# Binder substitutions at the interface with a Zn-ribbon domain-containing OB-fold protein

The target was a Zn-ribbon domain-containing OB-fold protein: MTTVTTGQAQQYAKPLPRATPDSEPYWQHLKEHRLHIQRCTGCGKFRMYPRPMCDQCYSFEHEWVPASGKGTIYSWGVVHQPVHPAWREEFPFAIVEVELEEGVRLRATMVDVPSEQLSIGMPVEIVYDDVTDEVTLPRFRRAL

The starting binder was: RRYLYIEFHPPDNDLDRRYEIGKHAMWLLGLSPYDFRDLTAEEFIEFLQNGGEFSDDDIYDFLR

Here is the predicted structure of the unmutated complex.
């Protein structure tokens, strides 16, 4: 008798992020519901998208620093599919670009707030969406 | 036929910022931005802002 596996109940059909050596710690911390960002130890610059070399001082030395996950909306896009109403449950949704307290920007889906109520400077905080057993995606919600 | 469009806020945001939001949207929807690599950033944003059409085959190819 074949044991039923967890795969039969979960269908996340969209592409999943593939960690690179440079991004693996970022994704691993997200699975633990923690946000970590890179900081150059040569000059102290934070960067959001993991890279091996600092673009300011060209050092290859870095550390992963816990980030609060708090920030403000810098900009956003509202994604529509208006010609086919059969997709009504998936649209519209907003992708927010958030200026984190640490001075770097992170993009993620906004949750719990209608897109019409978004504004520049709105305070937001990260939430962690376990989309599969192995992948957690960041989202943002209104902070208040 | 399927349409996708994005309302950018602010609507006159820098091209680079709109491009990054557009790429993120494509990724979330299972549409690889590499399939649009022959477009300039401006052409890609114009496609998204004006309700770009794509076939179900485009979606199907990206669901891997």
């Amino acid at each position: 008798m074949t044991t039923v596996t967890t795969g039969q109940a979960q269908q996340y059909a969209k592409p999943l992020p593939r960690a690179t050596p440079d991004s693996e710690p970022y994704w691993q911390h997200l699975k633990e519901h923690r946000l970590h960002i890179q900081r150059c130890t040569g000059c102290g610059k934070f960067r959001m998208y993991p890279r091996p070399m600092c673009d300011q001082c060209y050092s290859f030395e870095h550390e992963w620093v816990p980030a609060s996950g708090k920030g403000t909306i810098y900009s956003w896009g509202v994604v529509h599919q208006p010609v086919h109403p059969a997709w009504r449950e998936e649209f519209p949704f907003a992708i927010v670009e958030v200026e984190l307290e640490e001075g770097v920007r992170l993009r993620a889906t906004m949750v719990d707030v209608p897109s019409e109520q978004l504004s520049i400077g709105m305070p937001v905080e990260i939430v962690y969406d376990d989309v599969t057993d192995e992948v957690t995606l960041p989202r943002f919600r209104r902070a208040l | 036929r399927r349409y996708l469009y994005i309302e950018f806020h602010p609507p006159d945001n820098d091209l680079d910022r709109r491009y990054e939001i557009g790429k993120h949207a494509m990724w979330l929807l299972g549409l690889s931005p590499y399939d649009f690599r022959d477009l300039t950033a401006e052409e890609f944003i114009e496609f998204l802002q004006n309700g770009g059409e794509f076939s179900d085959d485009d979606i199907y190819d990206f669901l891997r």

All structures and outcomes were computed predictions, and none was tested experimentally.

## The paired strand and neighbouring helix

The first mutant changed the binder's L to I at position 4, E to S at position 7 and L to Y at position 29. Per the model, this probably impaired recognition of the target. S7 kept its hydrogen bonds to target V78 and H80 but no longer rested against H80, while Y29 left target F93 for V79 and Q81. Either loss may have mattered, and the starting binder remained the incumbent.

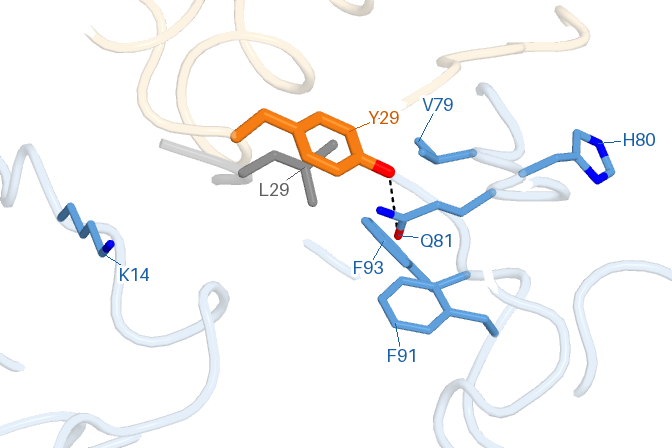
L to Y at position 29 near target V79, Q81 and F93, with the old side chain gray, the new one orange and target residues blue. Only one of the repeated predictions is pictured each time, with dashes for its possible hydrogen bonds; the text goes by what most predictions agree on, which may be fewer bonds.

In this model, E to R at position 7 with G to L at position 30 appeared to leave the binder far worse at binding. No reliable complex emerged. Arginine may have disturbed the contact with target H80, or leucine may have strained a loop suited to glycine.

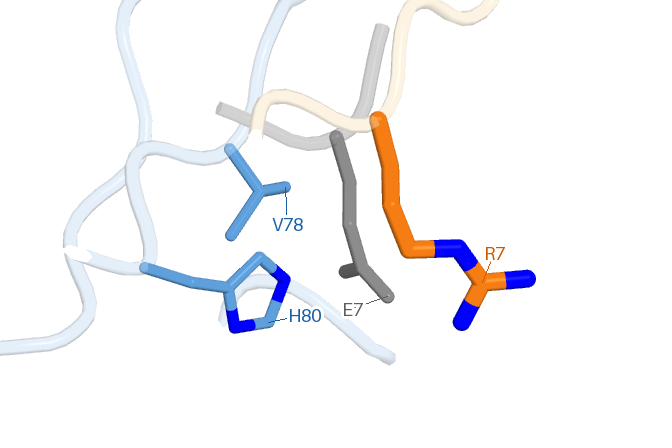
E to R at position 7, beside target V78 and H80.

For A to G at position 25, L to Y at position 29 and L to M at position 63, the prediction was likely much worse binding. The binder could not be placed with confidence. Glycine may have loosened the helix, and the leucine touching target F93 had again been replaced.

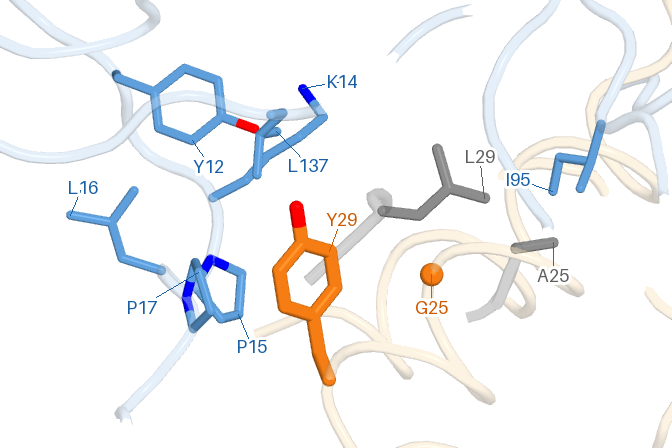
L to Y at position 29 and A to G at position 25, overlaid on the earlier pose near target P15 and I95.

With E to T at position 7, H to V at position 24 and W to K at position 27, predicted recognition was poorer than in the incumbent. T7 and V24 preserved their predecessors' contacts, but K27 lost the tryptophan's packing against target P17, a possible cause that was not isolated.

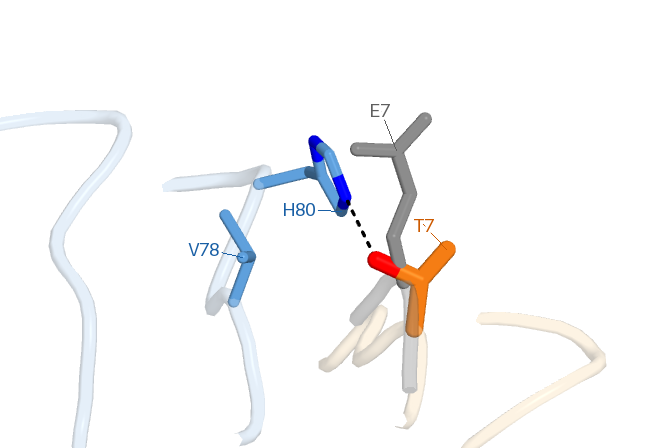
E to T at position 7, beside target V78 and H80.

Per the model, Y to L at position 3 with L to G at position 29 probably weakened recognition. The L3 backbone gained a hydrogen bond to target Q81, but G29 lost target F93 and the binder shifted, suggesting that leucine had helped seat the helix.

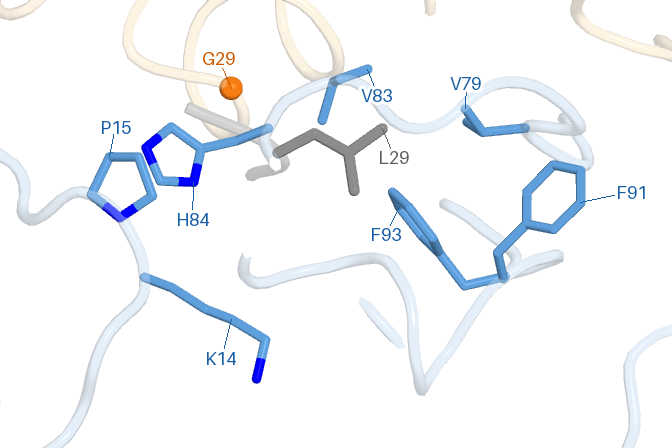
L to G at position 29, with target P15, V83, H84 and F93.

In this model, E to S at position 7 with E to P at position 20 appeared to make binding far worse. No dependable pose was found. Proline removed the charge that had paired with target R107 and, lacking an amide hydrogen, may also have distorted the helix.

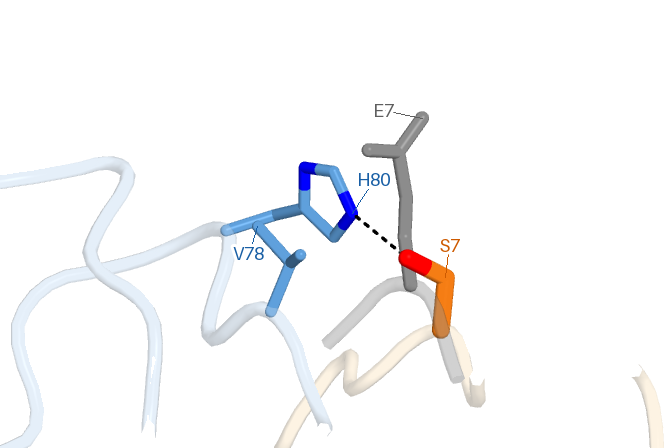
E to S at position 7, beside target V78 and H80.

For Y to M at position 5 with A to G at position 25, the computed verdict was likely worse binding. M5 kept the backbone hydrogen bond to target H80 but leaned on Q81 instead, and G25 lost alanine's faint contact with target V79. A new salt bridge from binder D14 to target R105 apparently did not compensate.

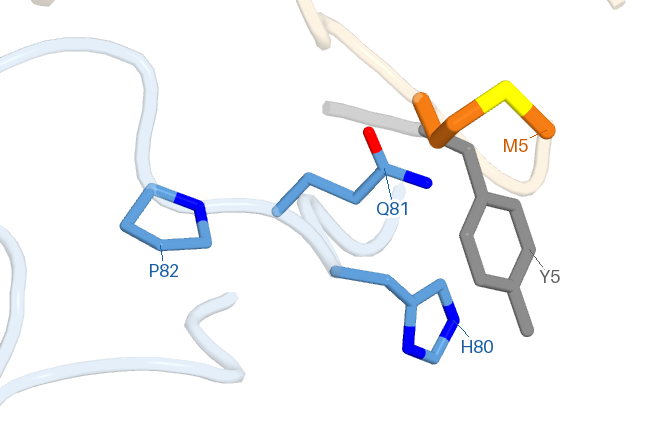
Y to M at position 5, near target H80, Q81 and P82.

In the mutant carrying E to K at position 20 and L to I at position 28, modelled recognition fell below the incumbent's. I28 reached target F93 as well as I95, but K20 replaced the salt bridge to target R107 with neighbouring positive charges, plausibly the greater effect.

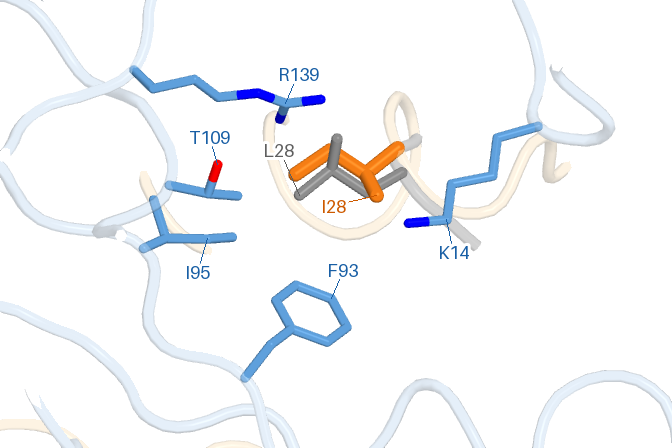
L to I at position 28, with target F93, I95 and T109.

Per the model, Y to H at position 5 with I to W at position 21 probably impaired recognition severely. The binder's placement became uncertain. I21 had nestled against target W76 and I95, where tryptophan may have been too bulky.

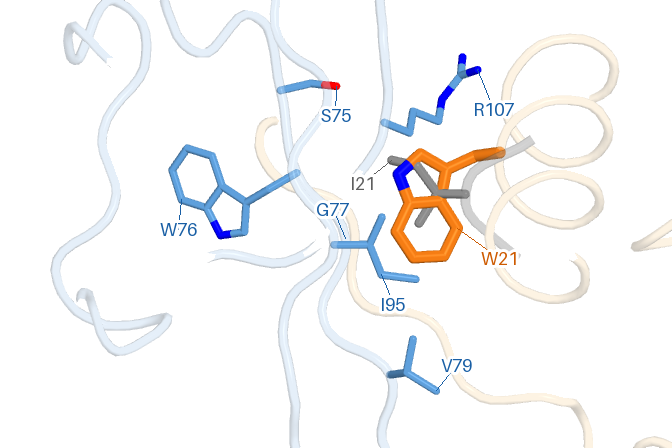
I to W at position 21, near target W76 and I95.

## The helix face and C-terminal tail

The next mutant, still built on the starting binder, combined Y to R at position 5, H to E at position 24 and L to Y at position 63. In this model, it appeared better at binding, and it became the incumbent. R5 retained the contacts with target H80, and E24 those with I95 and R107, whose charge should suit glutamate. Whereas L63 had lacked a stable partner, Y63 lay against target R18 and T20, and binder D61 gained a salt bridge to R18 and a hydrogen bond to the target L16 backbone. Engaging the tail may have outweighed the packing lost by binder I6 and W27.

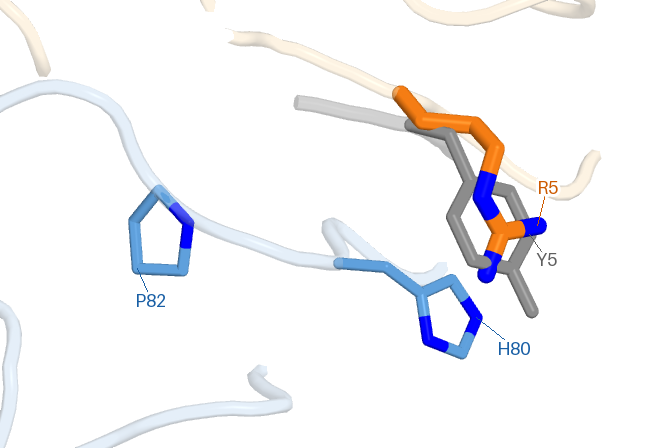
Y to R at position 5, beside target H80 and P82.

For I to F at position 21, A to S at position 25 and L to V at position 28, the prediction was likely far worse binding. No trustworthy complex formed. All three positions had faced target I95, so altering their size and polarity may have spoiled a close hydrophobic fit.

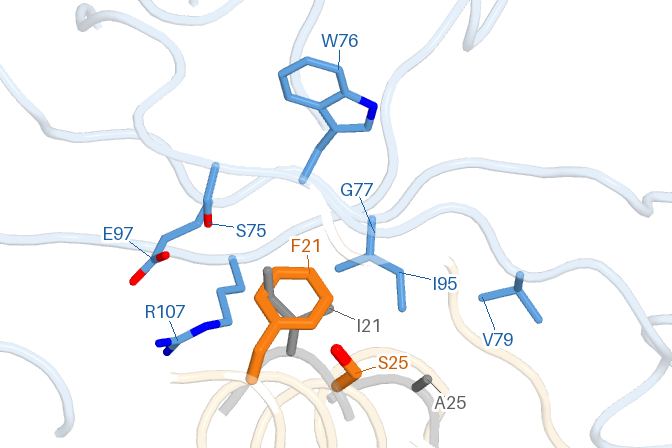
I to F at position 21 and A to S at position 25, near target W76, V79 and I95.

With R to A at position 17 and F to Y at position 62, predicted recognition improved over the incumbent, and both substitutions were kept. A17 still touched target Y74 and, although it gave up a salt bridge to target E97, removed a positive charge near R105 and R107, which may have relieved repulsion. Binder D14 also gained a hydrogen bond to Y74. Y62 preserved phenylalanine's contacts along target P15 to R18.

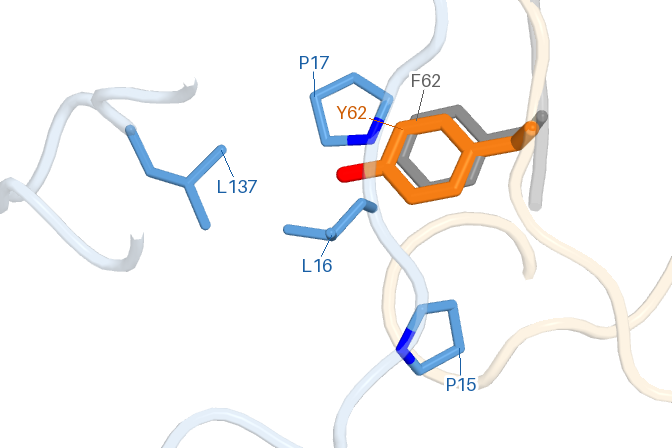
F to Y at position 62, with target P15, L16 and P17.

Per the model, E to R at position 24 with R to K at position 64 probably impaired recognition. R24 remained against target I95 and R107 but now shared the latter's charge. R64 had hydrogen-bonded through its backbone to target R18, S23, W27 and Y49 and rested on Y49. K64 made no lasting contact, suggesting that charge alone could not secure the terminus.

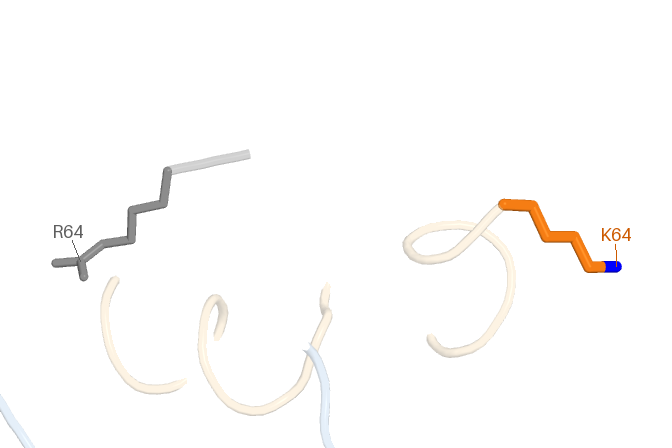
R to K at position 64, with the old binder overlaid on the new pose and no target residue near enough to draw.

In this model, A to D at position 17, L to I at position 29 and D to E at position 56 appeared to leave binding about the same, so the incumbent stood. D17 formed a salt bridge with target R105 but approached the negative E97, effects that may have cancelled. I29 traded target W87 and F93 for V83, and E56 found no consistent partner.

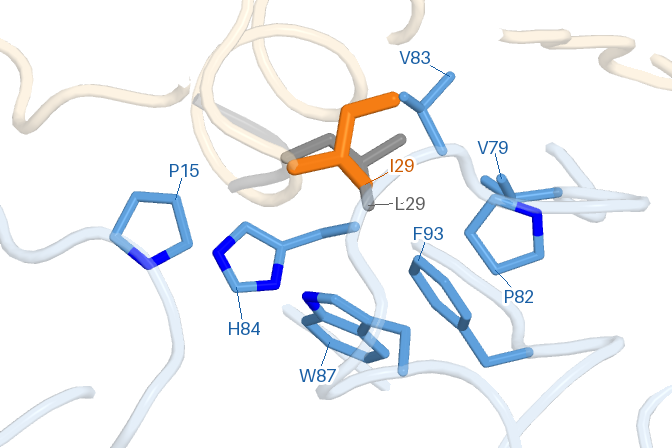
L to I at position 29, with target V83, W87 and F93.

## The loops around target V83

For Y to N at position 3 with I to F at position 59, the computed verdict was likely better binding, and this mutant became the incumbent. Position 3 only grazed the target in either form. I59 had contacted target H84, whereas F59 spanned V83, H84 and P85, so the broader ring was the more plausible contributor, though it was not tested alone.

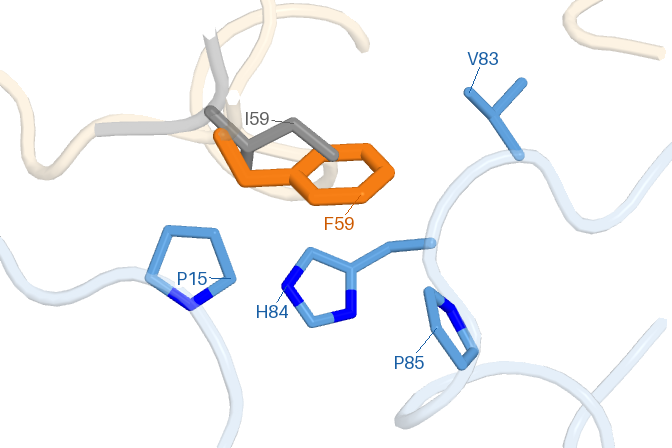
I to F at position 59, near target V83, H84 and P85.

With R to Y at position 2, D to E at position 56 and R to Q at position 64, predicted recognition was poorer than in the incumbent. Y2 settled against target V83 and position 56 stayed unengaged. Q64, however, lost the terminal contacts, as lysine had, and binder F59 slipped off target H84 and P85.

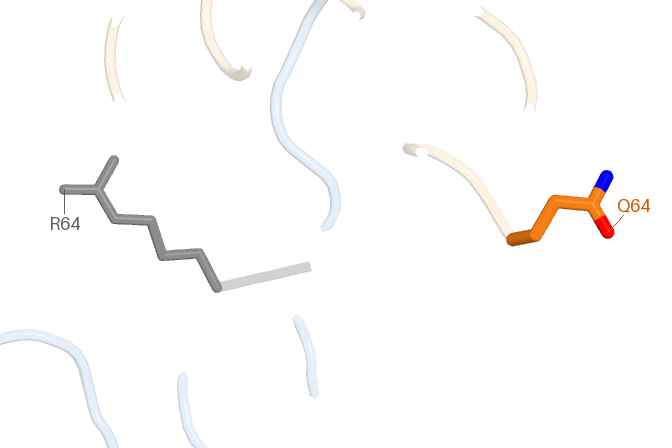
R to Q at position 64, with the old binder overlaid on the new pose and no target residue within drawing range.

## The interface as a whole

The best design, predicted to bind far better than the start, carried N3, R5, A17, E24, F59, Y62 and Y63: RRNLRIEFHPPDNDLDARYEIGKEAMWLLGLSPYDFRDLTAEEFIEFLQNGGEFSDDDFYDYYR

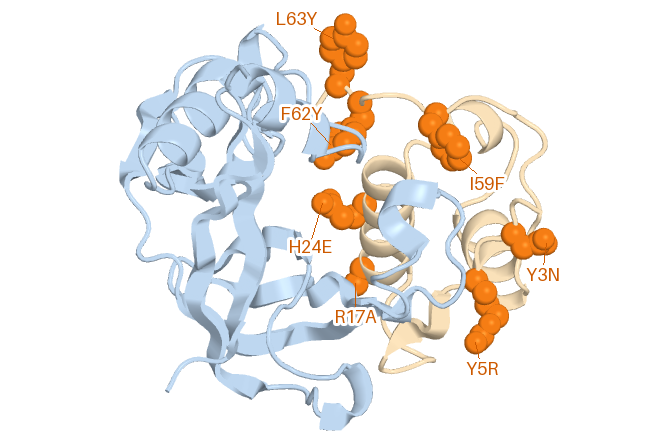
The final complex, with the target pale blue, the binder pale orange and side chains differing from the start as orange spheres.

The predictions favored a binder whose positions 5, 7 and 9 paired through the backbone with target H80, V78 and W76, with E7 also hydrogen-bonding to H80. On the helix, they favored aliphatic I21, L28 and L29 around a small A25, covering target W76, W87, F93 and I95. Acidic E20 and E24 suited target R107, while position 17 needed no positive charge. In the tail, they favored aromatic residues at 59, 62 and 63, D61 opposite target R18, and arginine at 64.

Because substitutions always came in groups, individual preferences remained inferences. With that caution, the predictions argued against proline or glycine in the helix, aromatic bulk at 21 or 29, positive charge at 20 or 24, and replacing E7 or R64.